Researcher: Which surface of the target does the binder cover?

Modeller: It covers a patch of strands, loops and short helical stretches, mixing hydrophobic and charged side chains, on an archaeal YbaK/aminoacyl-tRNA synthetase-associated domain-containing protein. All structures and outcomes here are computed predictions, not measurements.

Researcher: The target sequence is: MLEDFIGVNGLKAKLFEVSSRVVSVKDVGEKVGIPSEDNAKSLLFITPENTPVLAVVLGHTRVDTKKLKSVLGVKDVRLAEPREVLEITGYEVGGVPPVSVYGVKTLLDKQVTKKDLVVCGGGDTMHLLKISPKEIIEHNEEISVEDIAKE

The starting binder, a 69-residue minibinder, is: QNLPKIEDFSEDDVNRVREVFKEAYKKSPYLSDYKPELIQAISEILGVTSEKQVISLYNAFFLDFMQSN

What does Phe62Tyr do? The binder's Phe62, in helix 3, rests against target Leu79, Ala80, Glu81 and Pro82.

Modeller: Predicted affinity is essentially unchanged. Tyrosine still contacts Leu79 and Glu81 and hydrogen-bonds to the Ala80 backbone, but packing against Ala80 and Pro82 goes, as does binder Tyr30's contact with target Arg83. Gains and losses may cancel. The parent sequence, our best so far, stays.

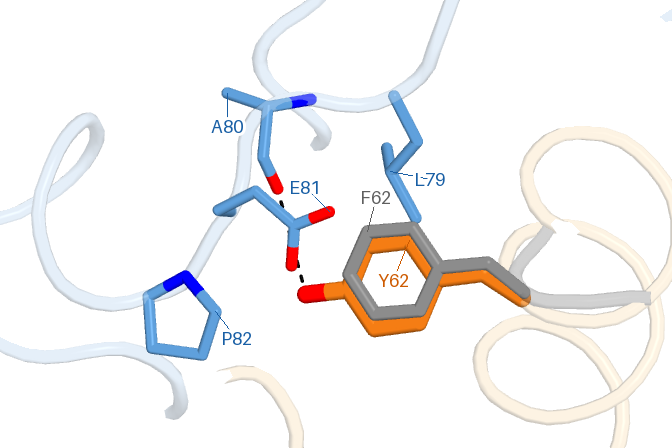
Phe62Tyr beside target Leu79 to Pro82, with the old side chain gray, the new one orange and target residues blue. These views use one predicted model apiece and draw its polar contacts as dashes; only those that persist from model to model count as bonds in the text.

Researcher: And Phe62Leu, against that same stretch?

Modeller: Predicted affinity decreases sharply, and the mutant has no reliable pose. Leucine is hydrophobic, but probably cannot span this stretch as a flat ring does.

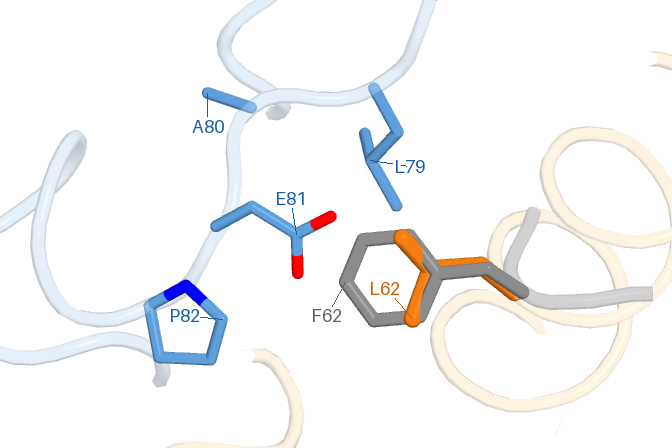
Phe62Leu with target Leu79, Ala80, Glu81 and Pro82.

Researcher: The binder's C-terminal Asn69 only grazes target Ser24, Val25 and Lys26. What about Asn69Ser?

Modeller: It makes little difference to predicted affinity, so Asn69 stays. Serine is just as peripheral, and binder Ser68 loses its hydrogen bond to target Arg62 at no evident cost.

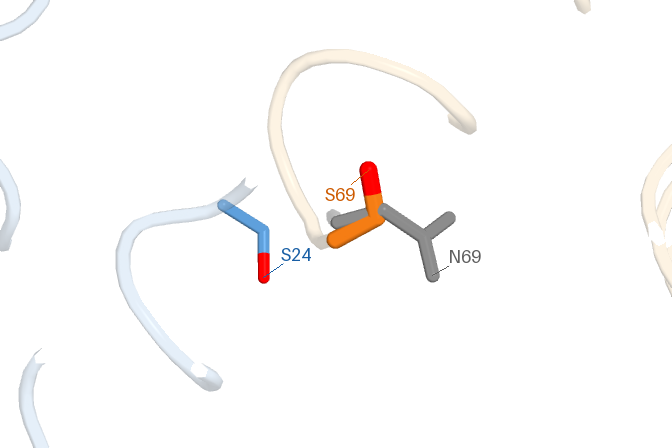
Asn69Ser near target Ser24.

Researcher: Asp64, in binder helix 3, forms a salt bridge with target Arg62. How does Asp64Trp fare?

Modeller: Predicted affinity decreases, and the binder cannot be placed with confidence. Tryptophan removes the arginine's charge partner and adds bulk, either of which could be responsible.

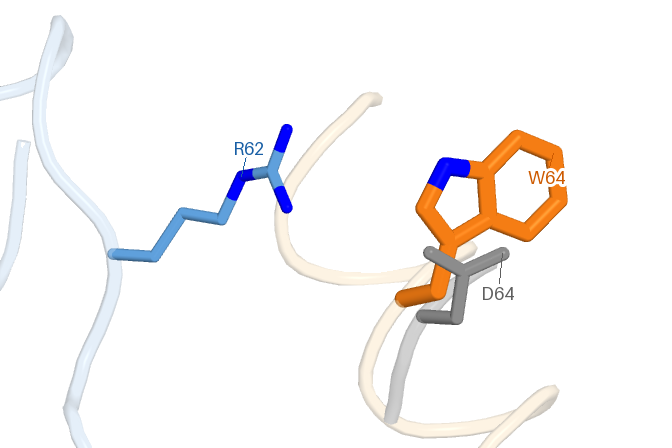
Asp64Trp with target Arg62.

Researcher: Further along that helix, Gln67 lies against target Leu43 and Arg62 and hydrogen-bonds to the Val63 backbone. What happens with Gln67Ile?

Modeller: There is a large decrease in predicted affinity, with no dependable pose. Isoleucine's side chain cannot hydrogen-bond, so the site probably needs glutamine's polar tip and reach.

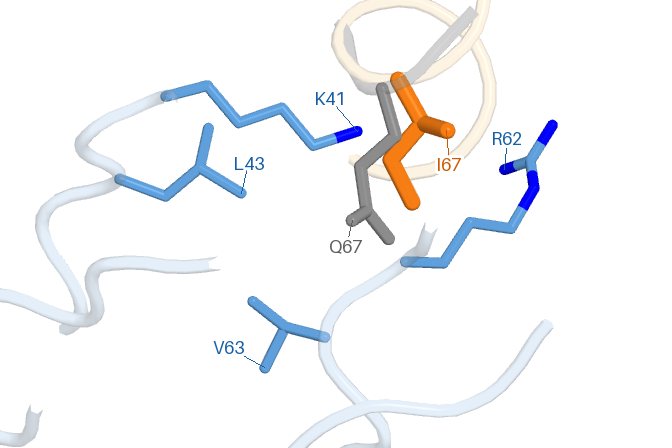
Gln67Ile overlaid on the parent pose, with target Lys41, Leu43, Arg62 and Val63.

Researcher: Suppose Phe62Tyr, on the target's Leu79 to Pro82 stretch, is paired with Asn69Gln, at the edge of Ser24 to Lys26?

Modeller: Predicted affinity increases, and this mutant becomes the parent sequence. Tyr62 again bonds to the Ala80 backbone, while Gln69 makes backbone-to-backbone hydrogen bonds with Val25 and Lys26. Binder Tyr30, Tyr58 and Ser68 lose their respective contacts with target Arg83, Glu81 and Arg62. Since Phe62Tyr alone is neutral, a better-anchored tail may explain the gain, but whether Gln69 needs the tyrosine is unknown.

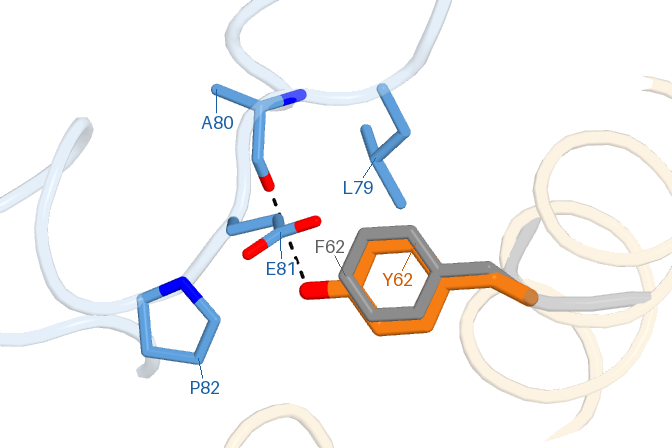
The pair's Phe62Tyr mutation with target Leu79 to Pro82.

Researcher: Binder Tyr62 now touches Leu79 and Glu81 and bonds to Ala80. What does Tyr62Ile give?

Modeller: A steep decrease in predicted affinity, and no trustworthy pose. As with leucine, a branched aliphatic side chain seems a poor substitute for a ring.

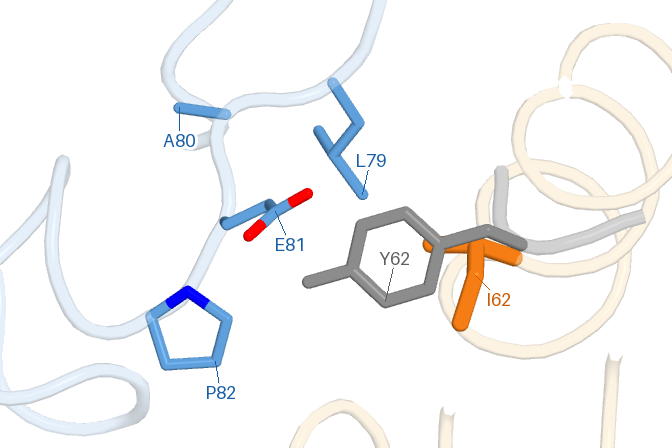
Tyr62Ile with target Leu79 to Pro82.

Researcher: In binder helix 2, Ser32 sits against target Glu81. What about Ser32Glu?

Modeller: Predicted affinity increases greatly, and the mutation joins the parent sequence. Glutamate contacts Glu81, Pro82 and Arg83, making both a salt bridge and a backbone hydrogen bond with Arg83. These gains apparently outweigh having Glu81's negative charge nearby.

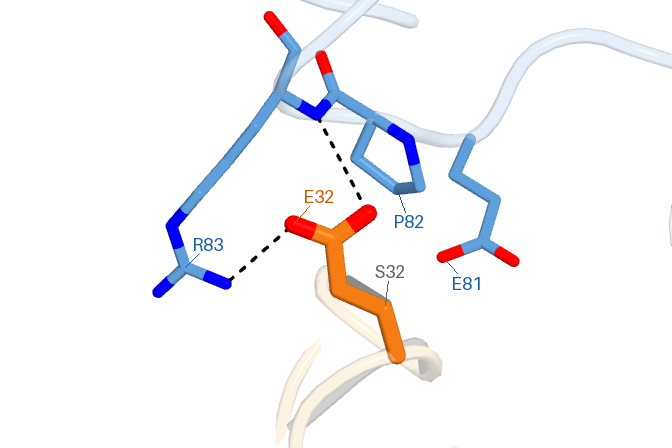
Ser32Glu with target Glu81, Pro82 and Arg83.

Researcher: Its binder neighbour, Asp33, also has a salt bridge to Arg83. How does Asp33Tyr compare?

Modeller: Predicted affinity holds about level, so Asp33 stays. Tyrosine finds no stable contact with the target. The bridge looks dispensable, perhaps because Glu32 already engages that arginine.

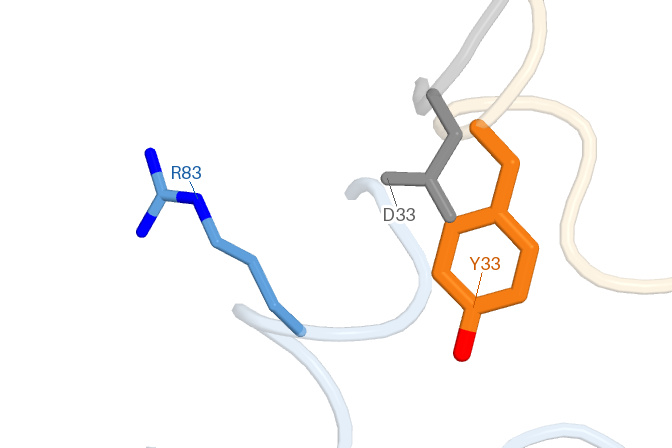
Asp33Tyr with target Arg83.

Researcher: Back in binder helix 3, Leu63 nestles against target Phe45 and Leu79. And Leu63Gln?

Modeller: Here predicted affinity decreases. Glutamine keeps Leu79 but loses Phe45, and a polar amide probably suits this oily spot poorly. Binder Tyr62 picks up Ala80 and Pro82, but Asn59 loses target Arg78 and Gln69 loses its bond to Lys26.

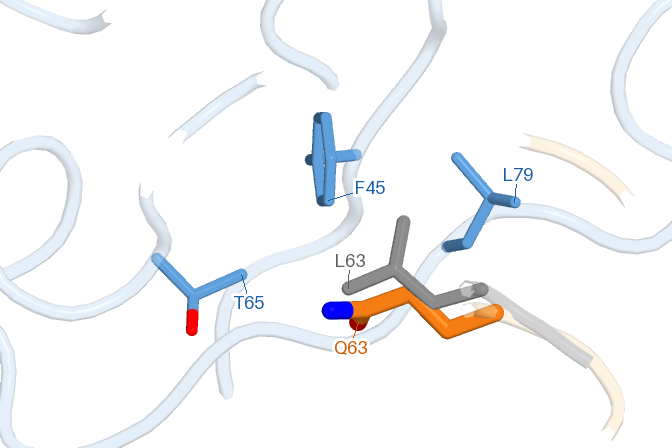
Leu63Gln with target Phe45, Thr65 and Leu79.

Researcher: What if Tyr62Met replaces the ring that meets Leu79, Ala80 and Glu81?

Modeller: Predicted affinity decreases markedly. Methionine only brushes Leu79, and binder Lys5 comes near the like-charged target Lys66. Even a long, flexible hydrophobe fails to reproduce the packing, which again suggests aromatic shape matters.

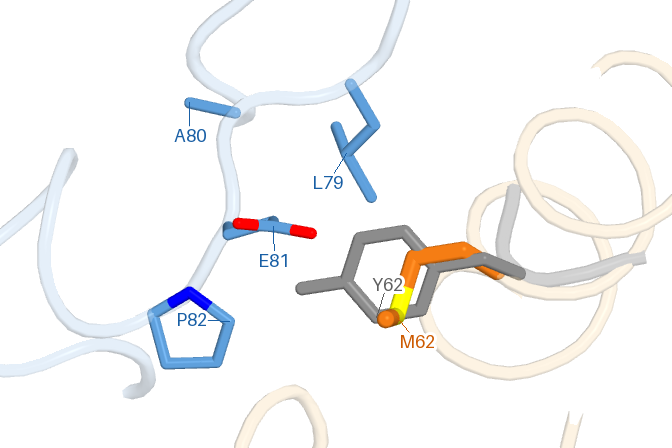
Tyr62Met with target Leu79 to Pro82.

Researcher: Binder Glu32 lies along Glu81 to Arg83, with a salt bridge and backbone hydrogen bond to Arg83. What does Glu32Asp do?

Modeller: It increases predicted affinity and enters the parent sequence. Aspartate keeps the packing and backbone bond and remains near Glu81, but loses the salt bridge. Binder Lys35 gains packing against Glu81, and Tyr62 against Ala80. The shorter acid may let the surfaces fit more closely, and that backbone bond may matter more than the bridge.

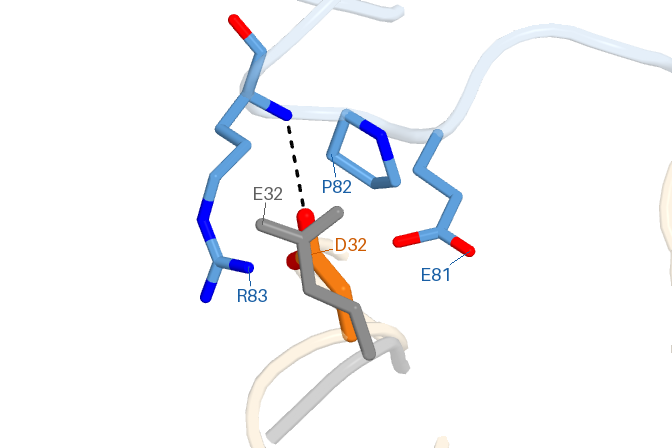
Glu32Asp with target Glu81, Pro82 and Arg83.

Researcher: Consider Tyr58Arg with Gln67Ala, both in binder helix 3. Tyr58 hardly reaches target Glu81, while Gln67 contacts Leu43, Arg62 and Val63 and bonds to the Val63 backbone.

Modeller: Together they bring a large decrease in predicted affinity and leave the pose uncertain. Losing Gln67's contacts is a plausible cause, given the isoleucine mutant, but the arginine's share cannot be separated.

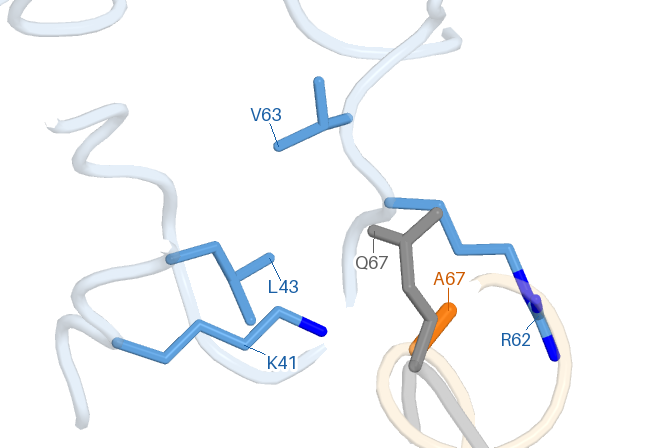
The pair's Gln67Ala mutation overlaid on the parent pose, with target Lys41, Leu43, Arg62 and Val63.

Researcher: How about Leu63Ile, where the binder meets Phe45 and Leu79?

Modeller: Predicted affinity decreases heavily. Isoleucine touches Phe45 and target Thr65 but misses Leu79. Branching closer to the backbone probably redirects its bulk. With the glutamine mutant, this suggests the site needs both hydrophobicity and leucine's shape.

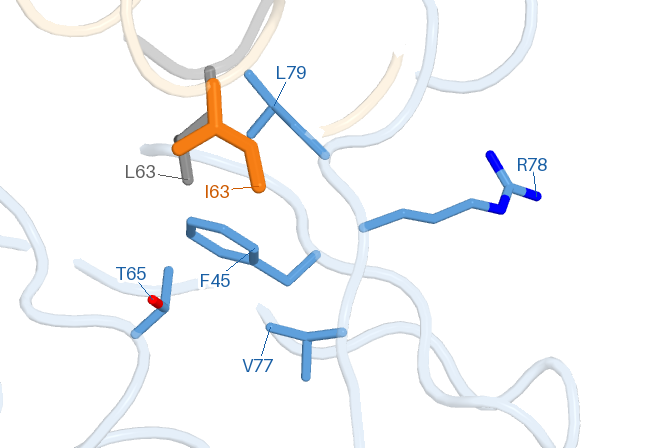
Leu63Ile with target Phe45, Thr65, Val77, Arg78 and Leu79.

Researcher: Tyr25, in binder helix 1, just skims target Val23 and Ser24. What follows from Tyr25Val?

Modeller: A decrease in predicted affinity. Valine makes no lasting target contact, and binder Tyr30 loses its packing on target Val93. Tyr25's slight contacts explain little, though its ring may support the loop carrying Tyr30.

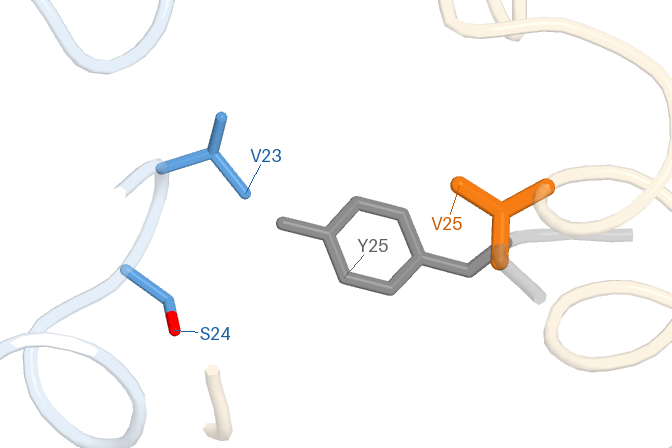
Tyr25Val with target Val23 and Ser24.

Researcher: In that binder loop, Pro29 rests on target Val23, and in helix 2, Lys35 contacts Glu81 and forms a salt bridge with it. What about Pro29Arg with Lys35Ser?

Modeller: Predicted affinity decreases steeply. The binder shifts, with Arg29 only grazing target Arg21 and Val23, and Ser35 making no stable contact. Binder Tyr34 now meets Glu81, while Asp32 moves away from Glu81 and Pro82. Losing proline's rigidity, losing lysine's charge, or both could be responsible.

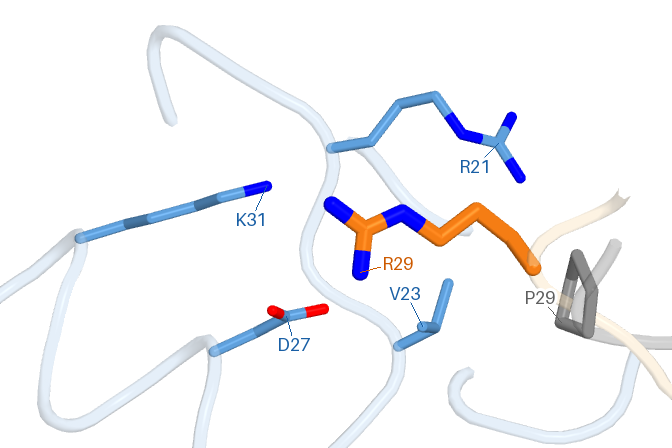
The pair's Pro29Arg mutation with target Arg21, Val23, Asp27 and Lys31.

Researcher: Which design is best overall?

Modeller: The one carrying Ser32Asp, Phe62Tyr and Asn69Gln. Its predicted affinity is far above the start's, and its interface is modelled with confidence. Its sequence is: QNLPKIEDFSEDDVNRVREVFKEAYKKSPYLDDYKPELIQAISEILGVTSEKQVISLYNAFYLDFMQSQ

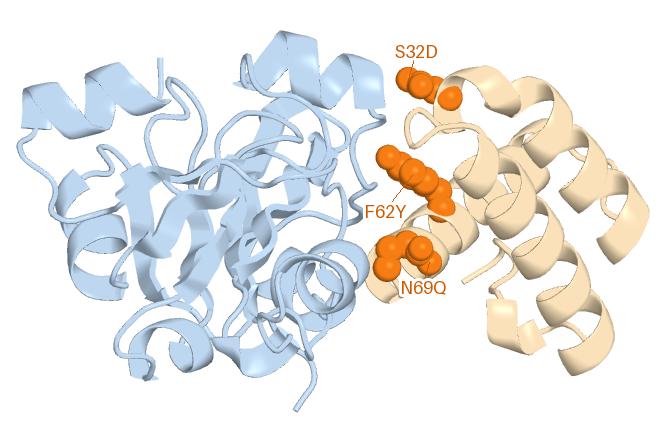
The final complex, with the target pale blue, the binder pale orange and side chains that differ from the start as orange spheres.

Researcher: What does this target want from a binder?

Modeller: The predictions favor a core on helix 3: an aromatic ring at 62 across target Leu79 to Pro82, leucine at 63 against Phe45 and Leu79, an acid at 64 for Arg62, and glutamine at 67 reaching the Val63 backbone. On helix 2, they favor an acid at 32, preferably aspartate, bonding to the Arg83 backbone. Glutamine at 69, alongside Tyr62, appears to anchor the tail at Val25 and Lys26. Tyr25 is worth keeping, as are Pro29 on Val23 and Lys35 opposite Glu81, although evidence for those two is joint. Position 33 looks more tolerant.

The predictions disfavor non-aromatic replacements at 62, polar or beta-branched residues at 63, a bulky neutral residue at 64, and removing the amide at 67. Shape and hydrogen bonds to the target's backbone appear to count for more than simply adding salt bridges.